# Substitutions in a nanobody against 6-carboxy-5,6,7,8-tetrahydropterin synthase

The target is 6-carboxy-5,6,7,8-tetrahydropterin synthase from a Poribacteria bacterium.

Target sequence: MSFLTFIFRFSWNYKERTLKTTVLVPFEFYASYSLSIRETSHTHHWTLKLFVTGIPRNGMVIDILKLREITNPHIERIANTYLNENEVLDQRQAENPTCEMLCMYFFSHVAPQLEGYDVELSGVEVEIREPEGNEWGSARLEVD

Starting nanobody, numbered sequentially: EVQLVESGGGLVQAGGSLRLSCVASGIDLSRAAMAWYRQPPGNERDWVATIILDFTAYADSVKGRFTVSRDNAKNTLYLQMNSLEPEDTATYYCWDILRKIWGQGTLVTVSS

A model of the two together, with the target as the first chain:
Amino acid sequence: MSFLTFIFRFSWNYKERTLKTTVLVPFEFYASYSLSIRETSHTHHWTLKLFVTGIPRNGMVIDILKLREITNPHIERIANTYLNENEVLDQRQAENPTCEMLCMYFFSHVAPQLEGYDVELSGVEVEIREPEGNEWGSARLEVD
Amino acid sequence: EVQLVESGGGLVQAGGSLRLSCVASGIDLSRAAMAWYRQPPGNERDWVATIILDFTAYADSVKGRFTVSRDNAKNTLYLQMNSLEPEDTATYYCWDILRKIWGQGTLVTVSS
């Protein structure tokens, strides 16, 4: 290994070790859904977690208040609604409003609106909790 | 290298329709997370629509009038625009959300 090759490799490796930070921002809402068309409706507690990754500037990856401003309208459109008939969801999401489908809903609406913030929506997690029995489930959409 | 090339823009009367195309090379669009944006003259870019796998999302201003779709055989993303209004006048861009790659844009002018 020549001296120039060693210097070049050392310099390259140093630059590749730039630190990145992922901010986790949680949200909560209530919404109902049913396994059959209209006879049985279940209101559940839902938790959304957004994972936003970037290099901090002035101590922040993204202003959390701005992220909430971007995200809240998409929560408000589904909160306190019967998801199976909610017009905001596409047909496949409304037919099966699972944690996985809500991950896709939030990613599809939020990710493009982060374009100007030099960050990546690196993950979306949705959790549902049953009102009784403490049963819950979750899904996480991840970006490599 | 990944490249995105938009086409299909032009002049159209209000109430008319237009279909934009975005031809991709270097990526498999069937697995990509893609969006359409538009930049009205003298304004910032606005999100228009998203397509990821078979899932779609639309800005409120275009929902019900615009449809995003994909032809995997042609590796091409489409934006079908119906019931066009003068407020739809903009340069339209396709964008790869994960790779953060923009196309060159195609101009749509809607005349009253």

Every structure and effect on binding described here is computed rather than measured.

## 1. T56A

In the nanobody's CDR2, Thr56 hydrogen-bonds through its backbone to target Asp90. What does trimming it to alanine do?

The modelled interaction gets stronger, and T56A is kept. The backbone bond moves to target Gln91, and neighboring Phe55 gains contact with target Gln91 and Tyr105. A smaller side chain may let the loop settle more comfortably.

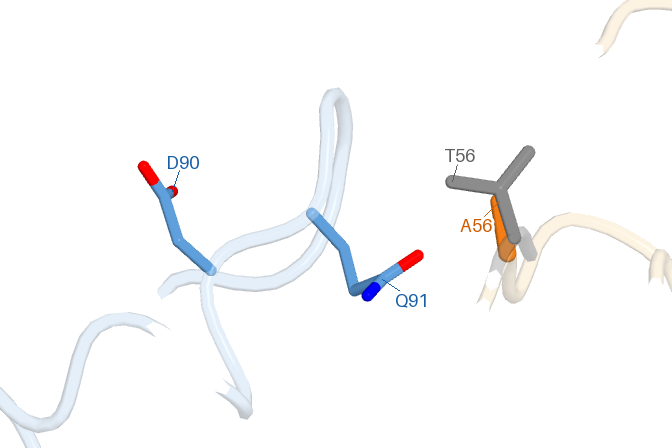
T56A near Asp90 and Gln91, with the old side chain gray, the new one orange and target residues blue. The close-ups each come from a single predicted structure, whose polar contacts are dashed; the text follows the consensus of the predictions, so the two can differ.

## 2. L53I+F55M

In CDR2, Leu53 touches target Met104, while Phe55 lies against target Gln91, Met101, Met104, Tyr105 and Ser108. How do isoleucine and methionine compare?

This candidate is expected to be a much weaker binder than the best design so far. Ile53 retains its contact, but Met55 trades target Gln91, Tyr105 and Ser108 for Asp90 and Gln93. Losing the ring may matter, though neither substitution is tested alone.

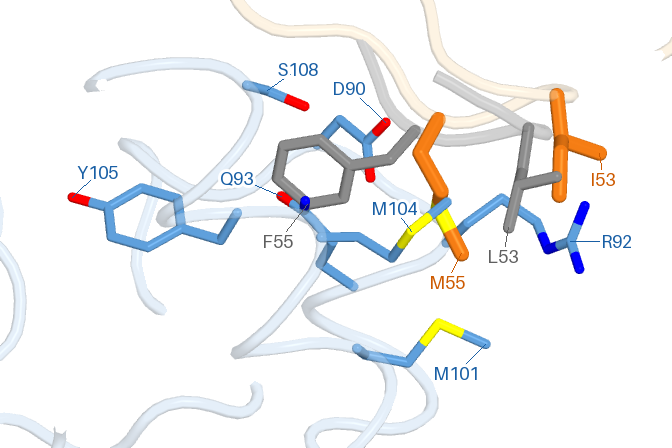
L53I+F55M with target Asp90, Gln93, Met101, Met104, Tyr105 and Ser108.

## 3. L53W+F55V

Leu53 and Phe55 both meet the target helix at Met104. What if they become tryptophan and valine?

The pair is computed to be unfavorable. Trp53 reaches nothing new, and Val55 retains only Met104 on that helix. A ring at 53 apparently cannot replace one at 55.

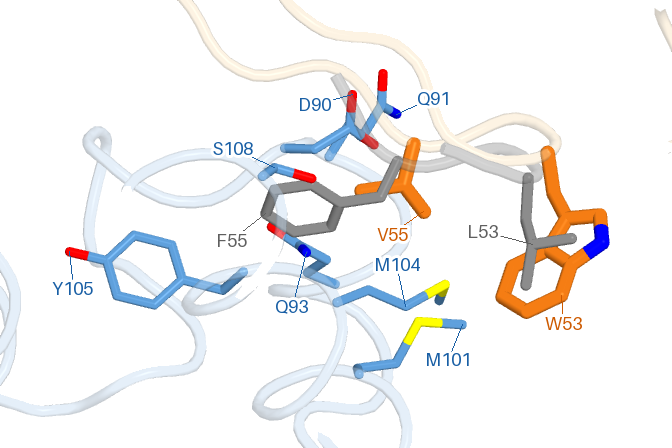
L53W+F55V with target Asp90, Gln93, Met101, Met104 and Tyr105.

## 4. L98E+K100I

In CDR3, Leu98 rests on target Val143, and Lys100 hydrogen-bonds to the backbone of target Val119. What follows from glutamate and isoleucine here?

The modelled interaction gets far weaker. The nanobody cannot be placed reliably, so its new contacts are unknown. A charge beside valine and the loss of a hydrogen-bond donor are both plausible costs.

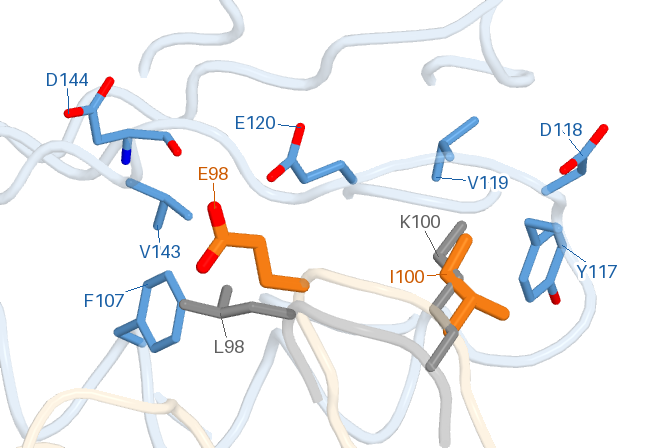
L98E+K100I with target Val119, Glu120 and Val143.

## 5. I97T

Ile97 in CDR3 only grazes target Ala111. Does switching to threonine matter?

A weaker binder is expected. Thr97 touches target Phe107, but the nanobody's Tyr37 and Thr50 lose their hydrogen bonds to the target backbone at Pro112 and Ser108. Isoleucine may help seat the wider interface.

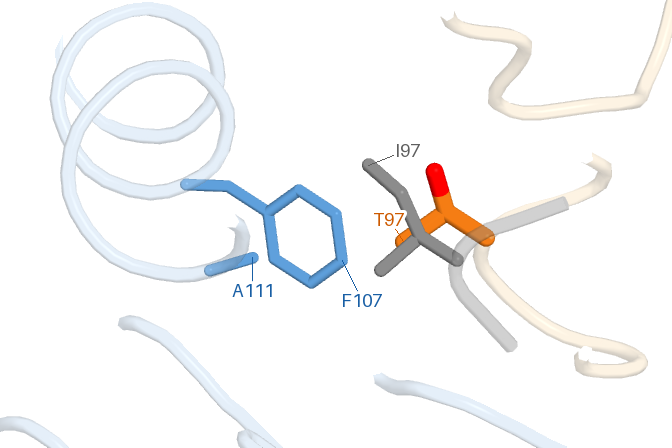
I97T with target Phe107 and Ala111.

## 6. A56D

The backbone of Ala56 bonds to target Gln91. How does aspartate fare in its place?

It is computed to be strongly unfavorable. The backbone bond returns to target Asp90, and the two aspartates lie close together, where they probably repel.

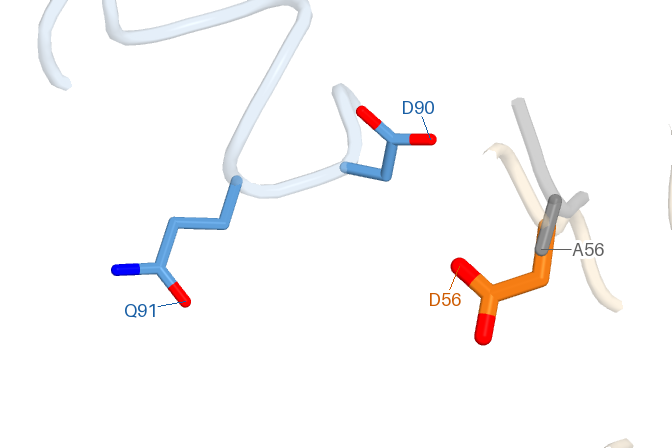
A56D with target Asp90 and Gln91.

## 7. A33W

Ala33 in CDR1 is just within reach of target Phe107. What happens with a tryptophan there?

The candidate is expected to bind much more weakly. Trp33 meets target Phe107 and Leu141, while CDR2 loses its contacts with target Gln91. The bulky ring may displace that neighboring loop.

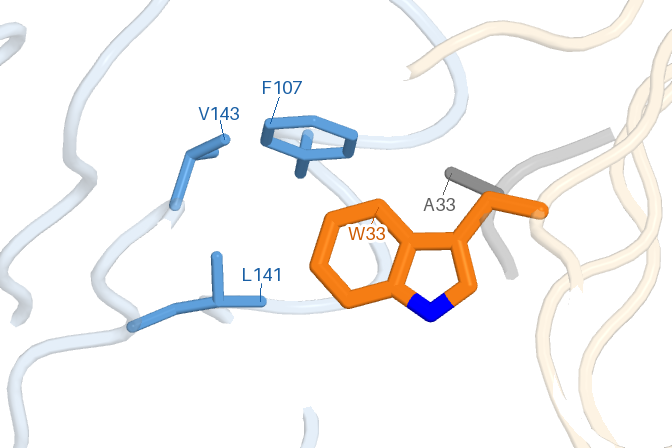
A33W with target Phe107, Leu141 and Val143.

## 8. A57Y

Ala57 in CDR2 sits against target His109. What is the effect of tyrosine?

The modelled interaction weakens sharply, although Tyr57 touches target Met104, Tyr105, Ser108 and His109 and bonds to the Tyr105 backbone. Meanwhile Phe55 loses target Gln91, Tyr105 and Ser108, suggesting that the two nanobody rings compete for one surface.

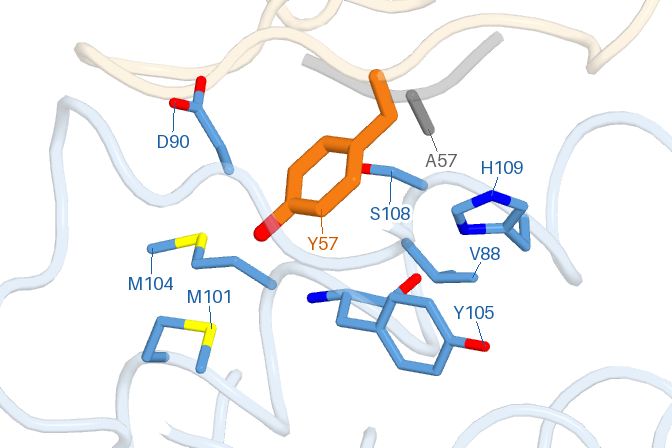
A57Y with target Met104, Tyr105, Ser108 and His109.

## 9. M34I+F55Y

Met34 in CDR1 has no consistent target contact, whereas Phe55 spans the target helix from Met101 to Ser108. What do isoleucine and tyrosine bring?

Together they are computed to be favorable, and both join T56A in the best design so far. Tyr55 keeps the helix contacts and hydrogen-bonds to the backbone of target Asp90, while the backbone of neighboring Asp54 gains bonds to target Arg92 and Gln93. The added hydroxyl is a plausible cause, but Ile34, still without a steady contact, could contribute indirectly.

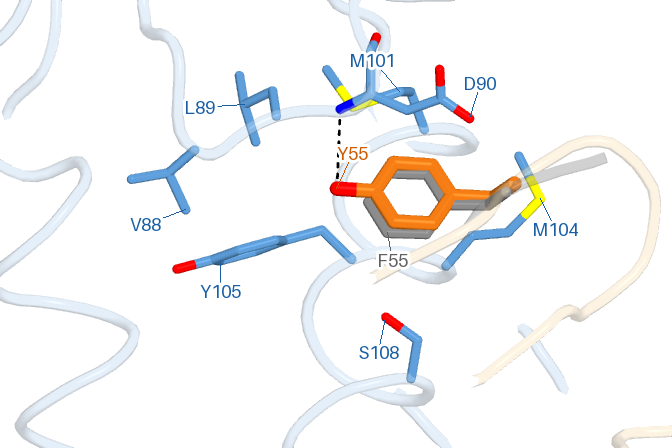
F55Y with target Asp90, Met101, Met104, Tyr105 and Ser108.

## 10. A33L+L98M

Ala33 now rests on target Phe107, and Leu98 on target Val143. How do leucine and methionine, respectively, perform?

The result is expected to be a far weaker binder. Both contacts survive, and Leu33 also reaches Val143, so the contacts do not explain the drop. Crowding at 33 would fit A33W too.

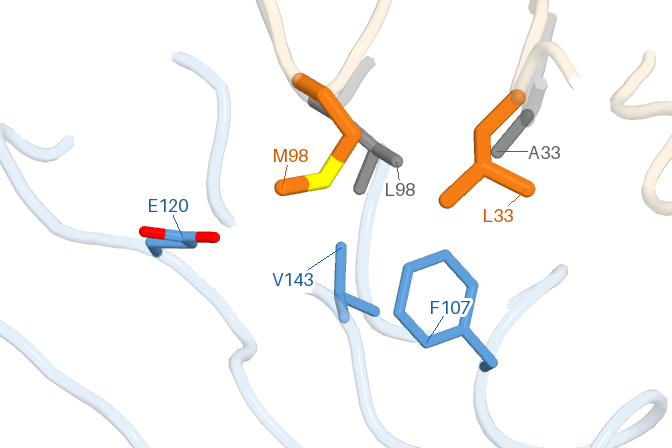
A33L+L98M with target Phe107, Glu120 and Val143.

## 11. L53P+Y55T

Leu53 touches target Met104, and Tyr55 bridges that helix and target Asp90. What comes of proline and threonine?

This pair is computed to be highly unfavorable. Pro53 loses steady contact, and Thr55, despite hydrogen bonds to target Asp90 and Gln93, lies against Met104 alone. Polar bonds seem a poor exchange for broad nonpolar contact, and proline may also distort the loop.

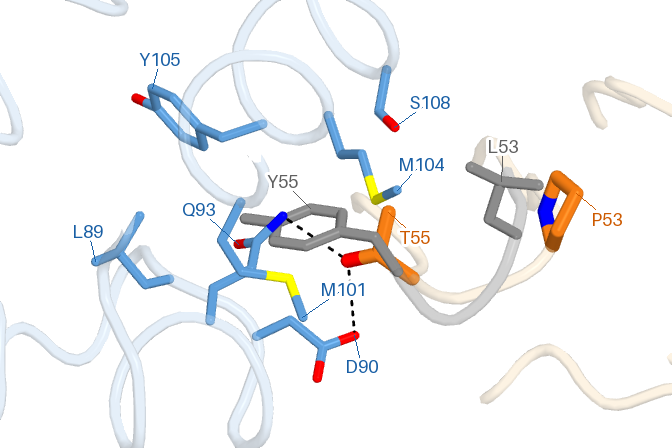
L53P+Y55T with target Asp90, Gln93, Met101, Met104 and Tyr105.

## 12. A57Q

Ala57 still contacts target His109. What does a flexible, polar glutamine do there?

The modelled interaction gets weaker. Gln57 bonds to target Gln93 and His109 and touches target Tyr105 and Ser108, but Tyr55 loses its hold on Tyr105. As with A57Y, the longer side chain appears to intrude on position 55.

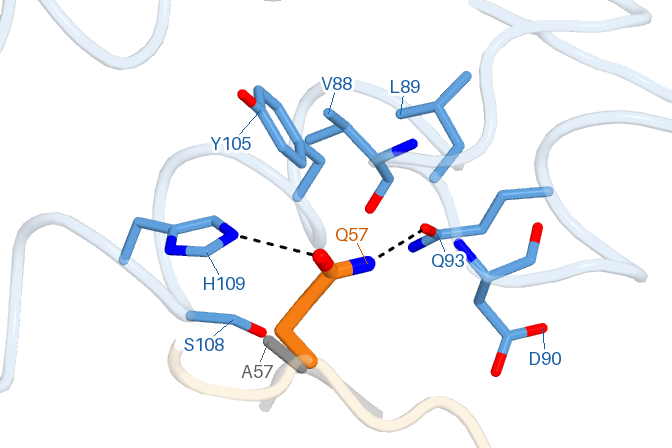
A57Q with target Gln93, Tyr105, Ser108 and His109.

## 13. I52L

Ile52 in CDR2 lies against target Phe107 and Leu141. Does its isomer leucine behave differently?

Predicted binding is essentially unchanged, and Ile52 stays. Leu52 keeps Phe107 and swaps Leu141 for target Met104, apparently an even trade of nonpolar contacts.

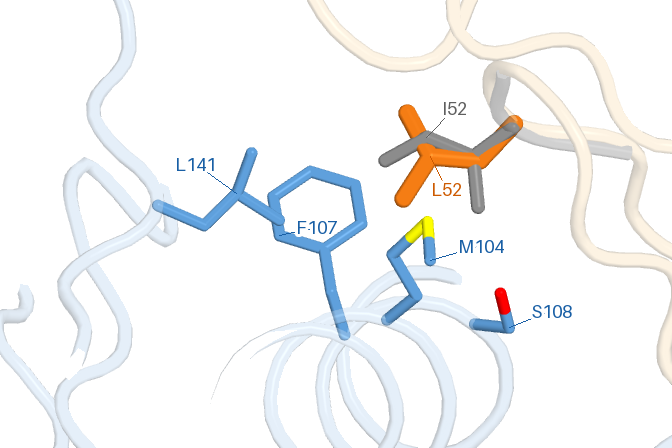
I52L with target Met104, Phe107 and Leu141.

## 14. K100L

Lys100 donates a hydrogen bond to the backbone of target Val119. What if leucine replaces it?

The substitution is computed to be unfavorable. Leu100 finds no lasting contact, probably because this target loop offers a partner for lysine's amine but little nonpolar surface within reach.

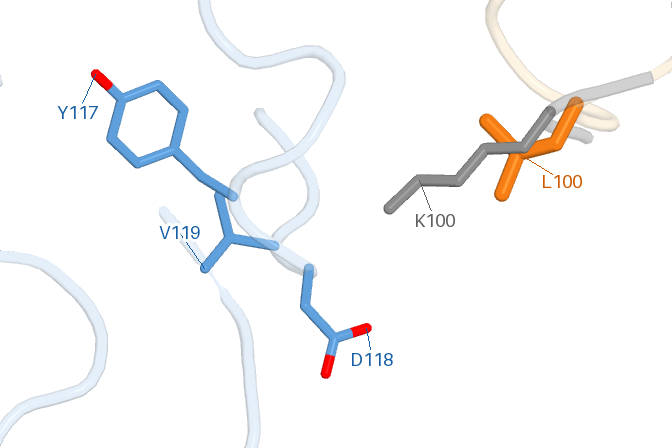
K100L with target Tyr117, Asp118 and Val119.

## 15. I52Y+Y55F

Ile52 meets target Phe107 and Leu141, while Tyr55 covers the helix and bonds to target Asp90. How does tyrosine at 52 with phenylalanine at 55 compare?

A much weaker binder is expected. Tyr52 keeps the same partners, but Phe55 lacks the hydrogen bond and touches only target Met101 and Met104. The missing hydroxyl and the added bulk at 52 may both contribute.

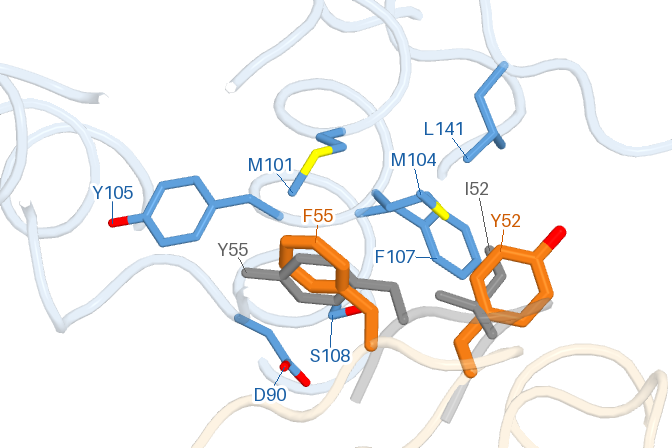
I52Y+Y55F with target Asp90, Met101, Met104, Phe107 and Leu141.

## 16. T50L+L98Y

Thr50 in CDR2 bonds to the backbone of target Ser108, and Leu98 touches target Val143. What happens with leucine at 50 and tyrosine at 98?

The modelled interaction becomes much weaker. Leu50 adds contact with target Pro112 and Tyr98 with target Phe107, but the Ser108 hydrogen bond disappears. That loss is a likely cost, though it cannot be separated from the effect of Tyr98.

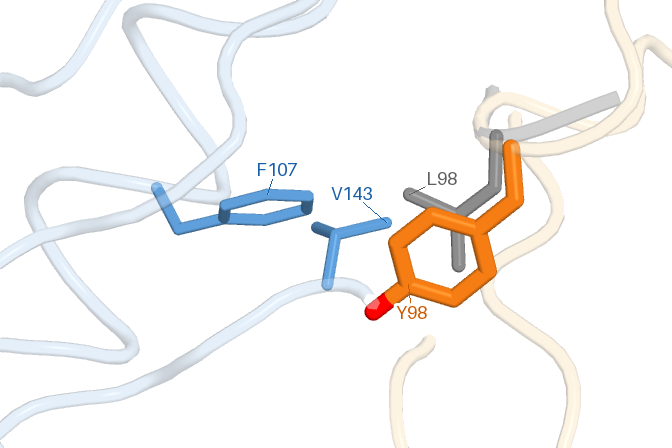
L98Y with target Phe107 and Val143.

## 17. I52F

Ile52 has nonpolar partners in target Phe107 and Leu141. How does phenylalanine fare between them?

It is computed to be unfavorable. Phe52 keeps both and adds target Met104, yet nearby Asp54 loses its backbone bond to target Gln93. The contacts give no firm explanation, but the ring may be too bulky.

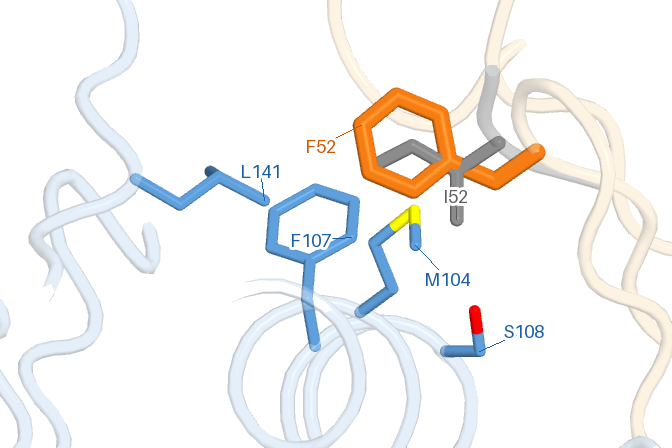
I52F with target Met104, Phe107 and Leu141.

## 18. I52V+L53Y

Ile52 touches target Phe107 and Leu141, and Leu53 touches target Met104. What results from valine and tyrosine?

This candidate is expected to be a stronger binder, and both substitutions are kept. Val52 retains only Phe107, Tyr53 stays on Met104, and Asp54 loses its bond to target Gln93, so the contacts leave the gain unexplained. Tyrosine may cover the methionine better while valine makes room, but neither is tested alone.

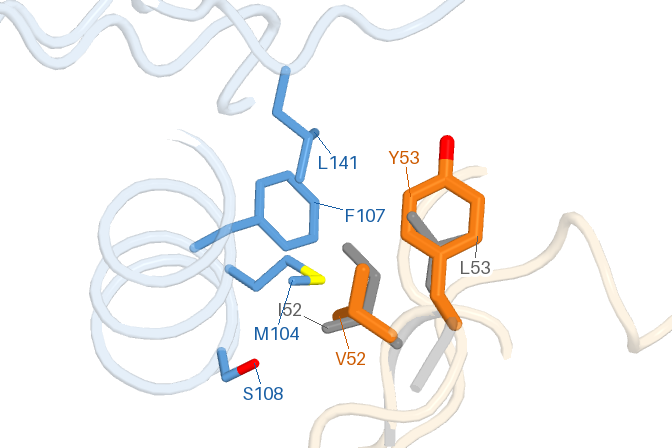
I52V+L53Y with target Met104, Phe107 and Leu141.

## What this target wants from a binder

The best design overall carries M34I+I52V+L53Y+F55Y+T56A and is expected to bind far more strongly than the starting nanobody.

Final sequence: EVQLVESGGGLVQAGGSLRLSCVASGIDLSRAAIAWYRQPPGNERDWVATIVYDYAAYADSVKGRFTVSRDNAKNTLYLQMNSLEPEDTATYYCWDILRKIWGQGTLVTVSS

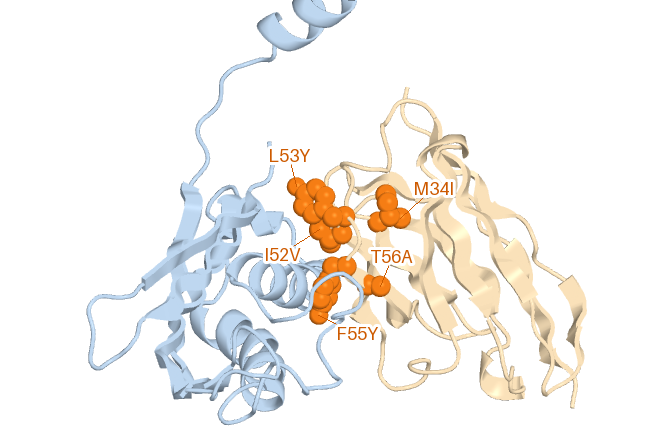
The final complex, with the target pale blue, the nanobody pale orange and the substituted side chains as orange spheres.

The predictions favor a CDR2 fitted closely to the target helix around Met104. Position 55 does best with tyrosine, which covers the helix and bonds to the backbone of target Asp90. Position 52 suits a modest aliphatic side chain against target Phe107, with valine favored alongside Tyr53. Alanine is preferred at 33, 56 and 57.

They also favor keeping the hydrogen-bond donors Thr50 and Lys100 and the nonpolar Ile97 and Leu98, although 50 and 98 are varied only in pairs. Positions never varied complete the modelled interface: Tyr37 and Trp47 at target Pro112, Trp95 and Trp102 at target Glu115, Lys63 at the backbone of target Glu87, and Asp60 in a salt bridge with target Arg77.

The predictions disfavor negative charge at 56, bulk at 33 or 57, a ring at 52 and pairs that remove the ring at 55. Extra contacts from a larger side chain often come at the expense of those its neighbors already make.